The target was the CdiI C-terminal domain-containing protein from Xenorhabdus.

Target sequence: MFNIVTKDSAVKFFGELTLPSSIIIDDFKEEFHLPITYWSLIDYKKSWYNALKEGLHKKNHAALAVSMYDPISVNFIFIWIIYFEGEDVFLQNQTLFIEDCQNFSPSKLNDFIDPRYTETENGDRVSEWSTDINSILEFYKELENSI

Starting minibinder: MKIEEIKKFIKENAPDNDVEELAIKTVEFMIEEFGEKWKKLSRKIISEYQKSDPVLAQGLALMIHKYEKLEKKNQ

The predicted pose of the binder on its target:
Amino acid sequence: MFNIVTKDSAVKFFGELTLPSSIIIDDFKEEFHLPITYWSLIDYKKSWYNALKEGLHKKNHAALAVSMYDPISVNFIFIWIIYFEGEDVFLQNQTLFIEDCQNFSPSKLNDFIDPRYTETENGDRVSEWSTDINSILEFYKELENSI
Amino acid sequence: MKIEEIKKFIKENAPDNDVEELAIKTVEFMIEEFGEKWKKLSRKIISEYQKSDPVLAQGLALMIHKYEKLEKKNQ
Repeated sequence: MFNIVTKDSAVKFFGELTLPSSIIIDDFKEEFHLPITYWSLIDYKKSWYNALKEGLHKKNHAALAVSMYDPISVNFIFIWIIYFEGEDVFLQNQTLFIEDCQNFSPSKLNDFIDPRYTETENGDRVSEWSTDINSILEFYKELENSI
Repeated sequence: MKIEEIKKFIKENAPDNDVEELAIKTVEFMIEEFGEKWKKLSRKIISEYQKSDPVLAQGLALMIHKYEKLEKKNQ
């Protein structure tokens, strides 16, 4: 099972208007705050949908942004990356620093994602989750119906 | 070591301060701990917290952003 669920009521988080949210990967659940001052919830869903559509077609990856402040003034984006490898998918939580991106565009987040890696330069394992591709396809269908 | 000190500092100061004051205190703490490399090291810390405590990672990243915004206003 894969999902990103959001509450209906906004709260302030470090002075920013956000929706309390959770990412769910099978029996793993993690809470976060989805900022909505720059992107609305529907903007996030459209971005997730388009990232998944492209990644499924190319059979590579989809970058799902879970923080989008104004990219002209804010240098970071928190993303969940879904790597497609046949019947299996692998997921990593990463920070994208915009100053490291050449010709950054929030509509082309997938272009800034490196191929999947499981170890750092020092040989340490990267934190990673996995699920089946049908869990992602169910989420994708749900996004299509809600945008 | 230093990661735990930053975590403790944010948790102890967040409830009682306005956001701009917390941003100043957070960045001043990081400069004191890391010296002139504080910004590069803060990016590593944010990425590590994102894996284990995304709320703190988001809070730290926002504090750095708000500090930089305040610096631009004072130029």

Every structure here, and every gain, loss or lack of change, was computed rather than measured.

## Trial 1: R43N/L62K

The first trial put R43N/L62K into the starting design, and computed binding went down. Binder R43, on helix 3, had formed salt bridges with target E99 and D100 and rested against F97. On helix 4, L62 had sat among target F13, E16, Y69 and F76. The variant could not be placed reliably, so we can only infer the cause: lost charge pairing, a new charge in a largely aromatic patch, or both.

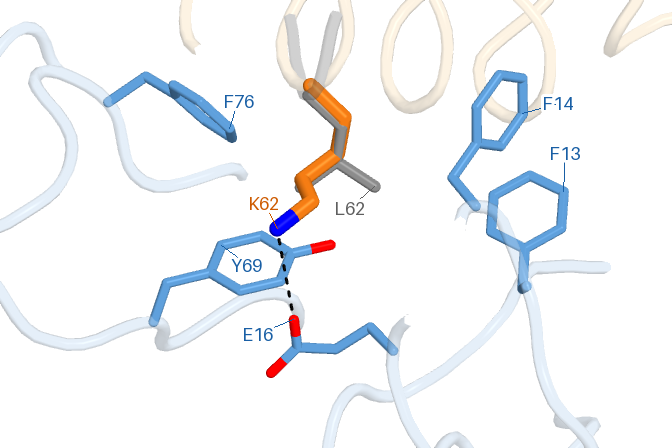
L62K is shown near target F13, Y69 and F76, with the old side chain gray, the new one orange and target residues blue. Each close-up shows one of several predicted models, with close polar atoms joined by dashes; the text goes by what most predictions agree on, which may be fewer bonds.

## Trial 2: Q50Y/A61F

With Q50Y/A61F, computed binding stayed about level, and the starting design was retained. Binder Y50 kept the backbone hydrogen bond to target N93, gave up glutamine's other bond to it, and reached Q94 and T95. Binder F61 touched target Y69, V74 and F78 as well as F76. Elsewhere, though, binder Q58 lost its hydrogen bond to target Y69, and binder L62 left target F76. The gains and losses may simply have cancelled.

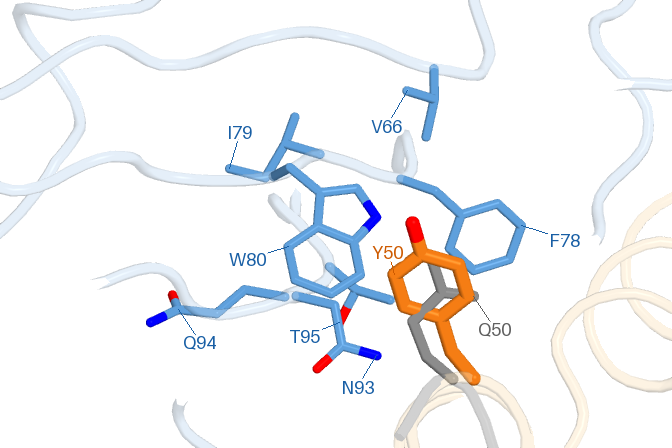
Q50Y is shown with target F78, N93, Q94 and T95.

## Trial 3: V19L/I46V

Next came V19L/I46V, a better predicted binder that became the best design so far. On binder helix 2, V19 had touched only target F14, whereas the longer leucine reached F13 too. Its neighbours E20 and A23 also settled against target F14, while binder V46 kept isoleucine's contact with target F78. Fuller cover of those adjacent phenylalanines plausibly outweighed a lost salt bridge between binder K66 and target E16, though neither substitution was tested alone.

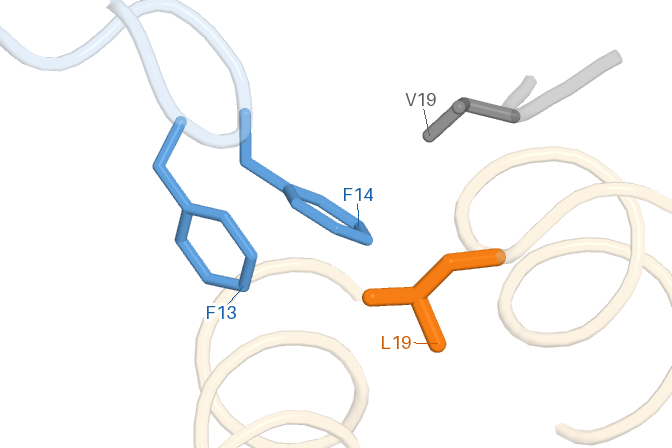
V19L is shown beside target F13 and F14, with the old binder laid onto the new pose.

## Trial 4: S47H/A57Y

S47H/A57Y made the design less likely to bind, by the model, and was dropped. Binder S47 had grazed target T95 and F97, and histidine found no lasting partner. Binder Y57 stayed on target F78 and added a hydrogen bond to N93. But look at the neighbours: binder V46 and Q50 both lost target F78, and Q50 lost its backbone bond to target N93. The tyrosine may have crowded them out.

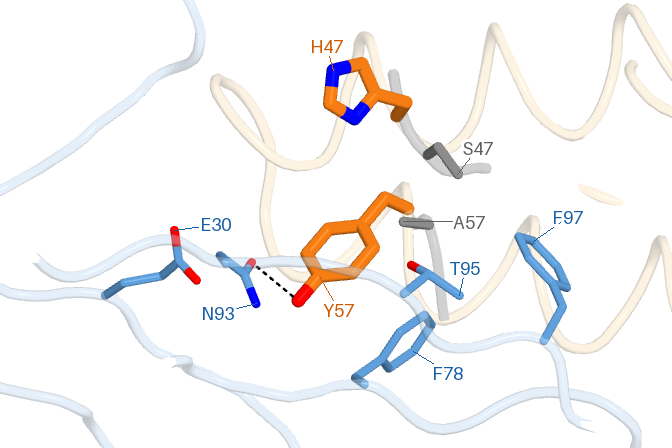
A57Y and S47H are shown with target F78, N93, T95 and F97.

## Trial 5: H65N

The single substitution H65N improved the modelled interface and was carried forward. On binder helix 4, histidine had leaned on target V74 and hydrogen-bonded to the backbone of S73. Asparagine did the same and also bonded to the backbone of target N75, while binder A61 picked up target F78. A compact amide can both donate and accept hydrogen bonds, which probably suited the exposed backbone of this loop.

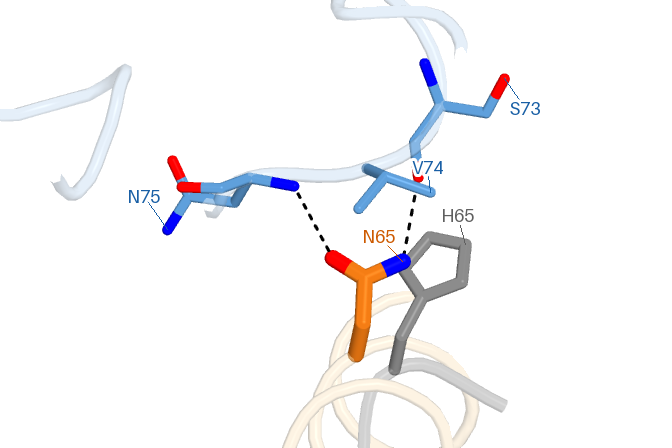
H65N is shown beside target S73, V74 and N75.

## Trial 6: E20W/N65E

After E20W/N65E, computed binding fell sharply, and neither substitution was kept. Binder W20 reached target F13 in addition to F14, but binder L19 lost both rings and A23 lost its contact too. Binder E65 lay along target V74, N75 and F76, holding the backbone bond to N75 but not to S73. Perhaps the bulky tryptophan displaced helix 2 from its seat, although this trial alone could not separate the two substitutions.

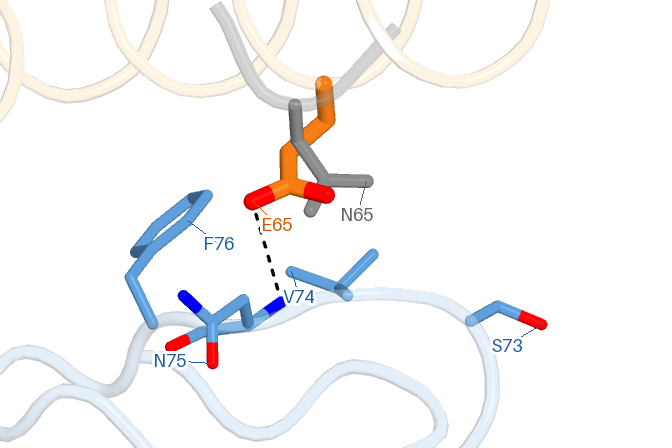
N65E is shown with target S73, V74, N75 and F76.

## Trial 7: A61F

A61F, this time on its own, gave a far poorer predicted binder and was discarded. Binder A61 had fitted against target F76 and F78, and with phenylalanine no dependable pose emerged. The natural inference is that there was little room for a ring. Remember, though, that it was tolerated alongside Q50Y in the starting design, so the available room apparently depended on the surrounding residues.

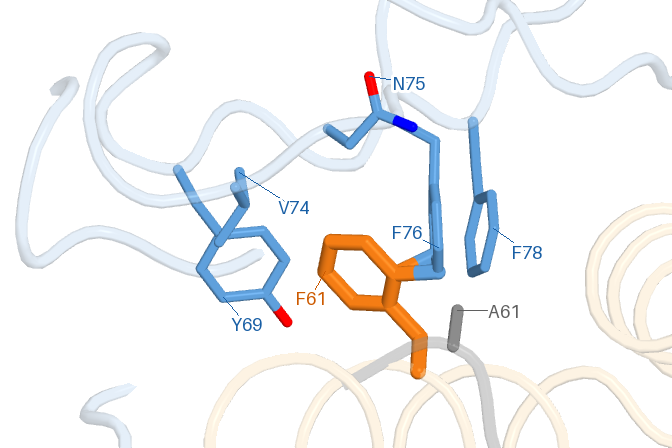
A61F is shown among target Y69, V74, F76 and F78.

## Trial 8: L19F/A61I

The modelled interface deteriorated greatly with L19F/A61I, leaving the best design so far unchanged. Where binder L19 had covered target F13 and F14, phenylalanine only brushed F14. Binder I61 still met target F76 and F78, but the adjacent binder L62 lost its hold on F76. Either larger side chain could have spoiled the fit, even though both positions remained hydrophobic.

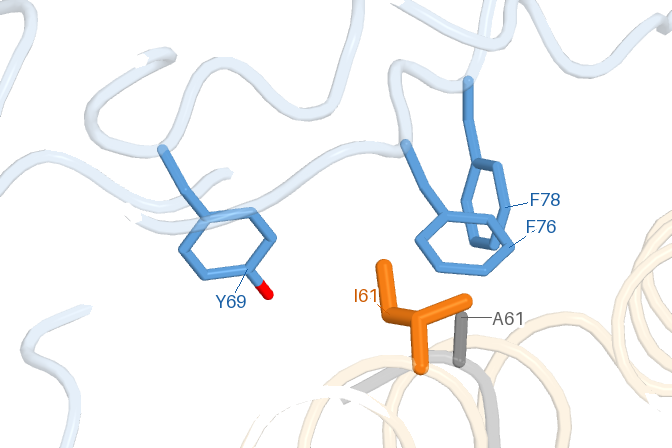
A61I is shown with target Y69, F76 and F78.

## Trial 9: A57G/N65E

A57G/N65E left the design about as likely to bind, by the model, and was not adopted. Without its methyl group, binder position 57 hardly reached target F78. Binder E65 again lost the bond to target S73, kept the one to N75 and lay along V74 through F76. Since glutamate was tolerated here, E20W became the likelier cause of the fall in trial 6.

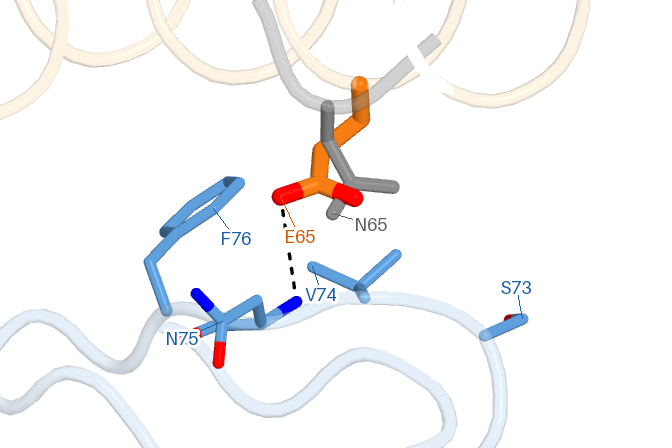
N65E is shown against target S73 through F76.

## Trial 10: P54N/K69T

P54N/K69T sent computed binding steeply down and was rejected. Binder P54 had rested on target E30, while binder K69 had only skimmed target S73. The variant had no trustworthy pose, and those modest contacts do not explain so large a loss. Replacing a proline near the start of helix 4 might have altered the local backbone, but that is a guess.

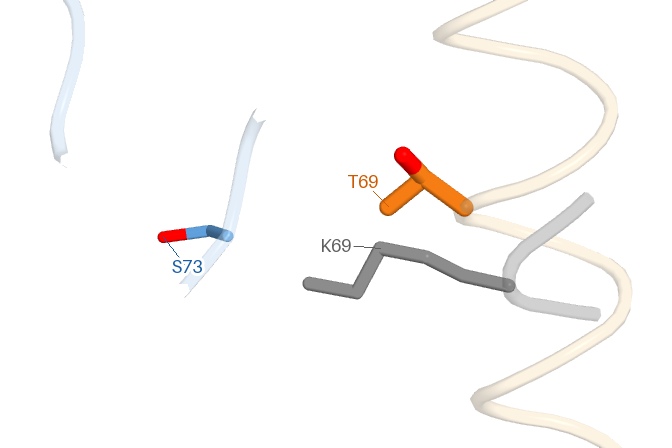
K69T is shown near target S73, with the variant laid onto the earlier design's pose.

## Trial 11: S47K/V55I

With S47K/V55I, the design was more likely to bind, by the model, and became the best design so far. Binder position 47 remained peripheral, its lysine just grazing target F97. Binder I55 kept valine's contacts with target F13 and H33 and extended to F32. One extra carbon filling space beside aromatic residues seems the simplest explanation, though we cannot rule out a contribution from the lysine.

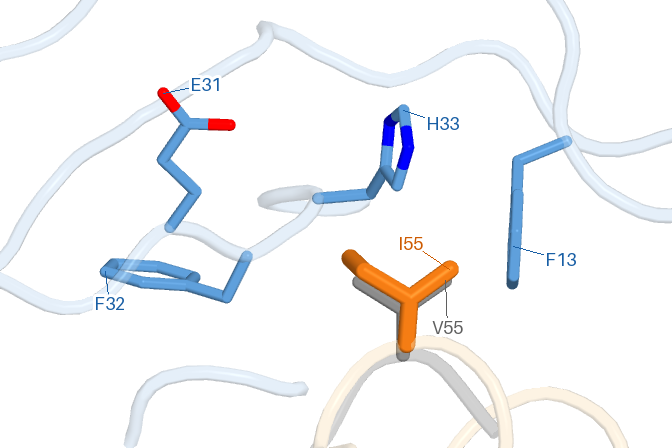
V55I is shown with target F13, E31, F32 and H33.

## Trial 12: E20D

E20D produced a much poorer predicted binder, so glutamate stayed. Binder E20 had lain against target F14, and aspartate made no stable contact. Binder L19, A23 and I55 also lost target F13, F14 and F32, respectively, and a new salt bridge from binder K39 to target E99 did not compensate. Notice that the charge was unchanged. Glutamate's extra methylene probably supplied the reach to meet the ring and help seat helix 2.

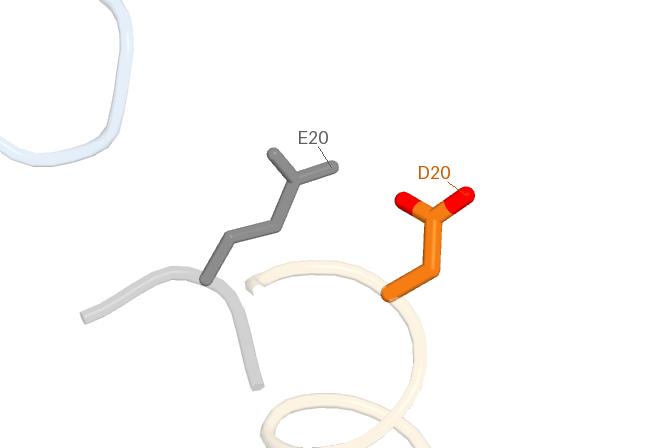
E20D is shown with the old binder laid onto the new pose and no target residue near enough to draw.

## Trial 13: P54E

P54E raised computed binding and joined the best design so far. Proline had touched only target E30, whereas binder E54 also lay against target F32 and F78. Binder Q50 meanwhile gained hydrogen bonds to the backbone of target Q94 and T95. You might have expected repulsion from target E30, and the like charges were indeed close. The added packing and bonding apparently outweighed that cost, perhaps through a reach that the shorter asparagine in trial 10 lacked.

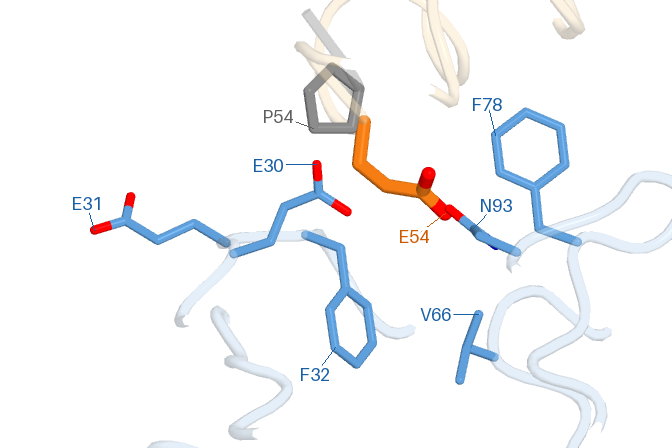
P54E is shown with target E30, F32, F78 and N93.

## Trial 14: L19Y/I55L

Under L19Y/I55L, the modelled interface deteriorated badly, and the pair was set aside. Binder Y19 kept target F14 but lost F13, echoing the earlier phenylalanine there. Binder L55 retained target F13, F32 and H33 but lost E31. Binder Q58 and N65 also slipped off target H33 and F76, respectively. Side-chain shape seems to have mattered, though the loss cannot be assigned to either position alone.

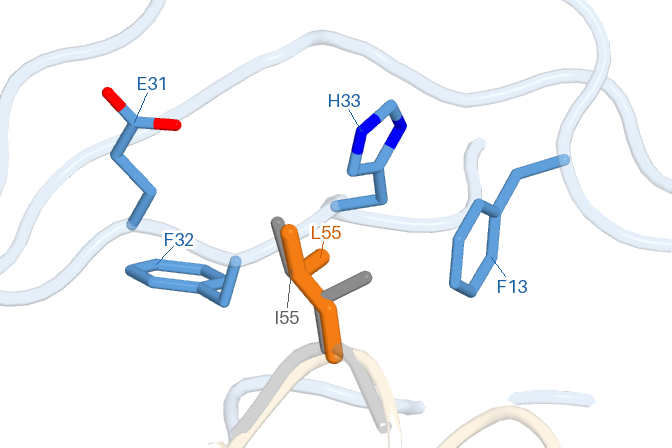
I55L is shown beside target F13, E31, F32 and H33.

## Trial 15: V46L/Q58Y

V46L/Q58Y was far less likely to bind, by the model, and went no further. Binder position 46 moved from target F78 to F97. Binder Y58 kept glutamine's hydrogen bond to target Y69 but lost the one to the H33 backbone. The whole pose shifted, taking binder L19 off target F13 and binder E20 and A23 off target F14. One or both larger side chains probably could not fit the earlier arrangement.

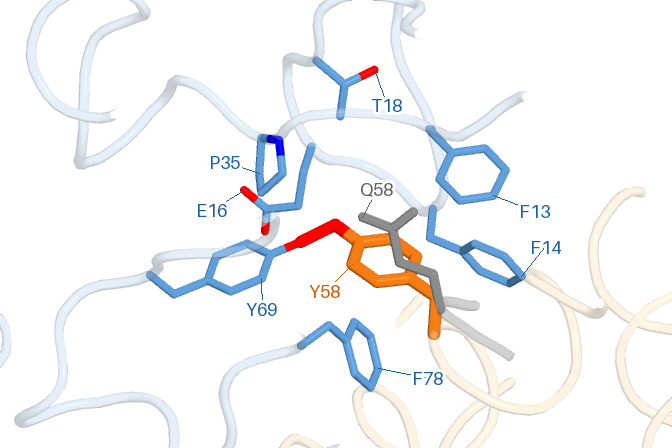
Q58Y is shown among target F13, F14, Y69 and F78.

## Trial 16: Q50L/I55K

Q50L/I55K caused a large drop in computed binding and was not kept. Binder Q50 had touched target F78 and hydrogen-bonded to Q94 and T95; leucine, with no polar side-chain group, held no steady contact. Binder K55 kept target F13 and H33 but lost E31 and F32, and binder L19, E20 and A23 again lost aromatic contacts. Removing a polar anchor and putting a charge into a hydrophobic spot were both plausible causes.

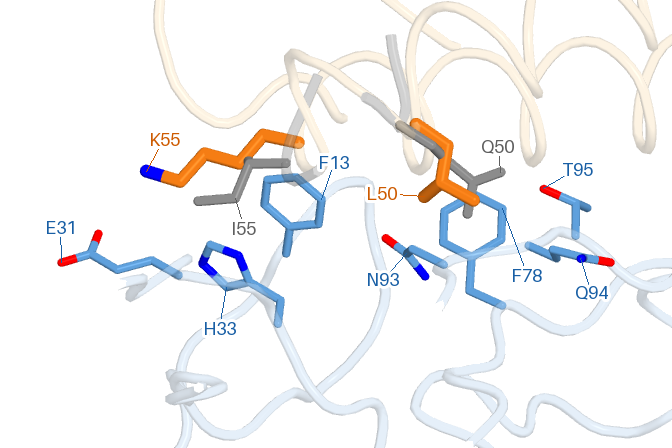
I55K and Q50L are shown with target F13, H33, F78, Q94 and T95.

## The final design and what the predictions favor

The best design overall carried V19L/I46V/S47K/P54E/V55I/H65N. It was a far better predicted binder than the start, with a confidently modelled interface.

Final sequence: MKIEEIKKFIKENAPDNDLEELAIKTVEFMIEEFGEKWKKLSRKIVKEYQKSDEILAQGLALMINKYEKLEKKNQ

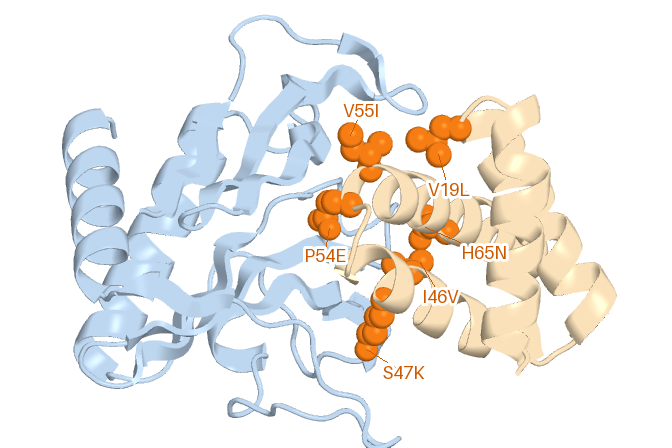
The final complex is shown with the target pale blue, the binder pale orange and side chains that differ from the start as orange spheres.

So what does this target want? The predictions favor closely fitted, moderately sized side chains against its aromatic residues. Binder L19, E20 and A23 covered the target's F13 and F14 patch, helped by binder L62 and M63. Binder I55 and the long side chain of E54 reached target F32. The small binder residues V46, A57 and A61 met target F78, with A61 also against target F76.

Around that packing, the predictions favor polar anchors, especially amides facing the target's backbone: binder Q50 to target Q94 and T95, binder Q58 to target H33, and binder N65 to target S73 and N75. Binder R43 supplied a positive partner for target E99 and D100.

On the binder, they argue most directly against shortening E20 or placing phenylalanine at 61 by itself. Paired substitutions suggest, less firmly, avoiding aromatic rings at 19, 20, 57 and 58, lysine at 55 or 62, and the loss of polar partners at 43 and 50. Extra reach was favored where it added contact while leaving the neighbouring side chains seated on the target's rings.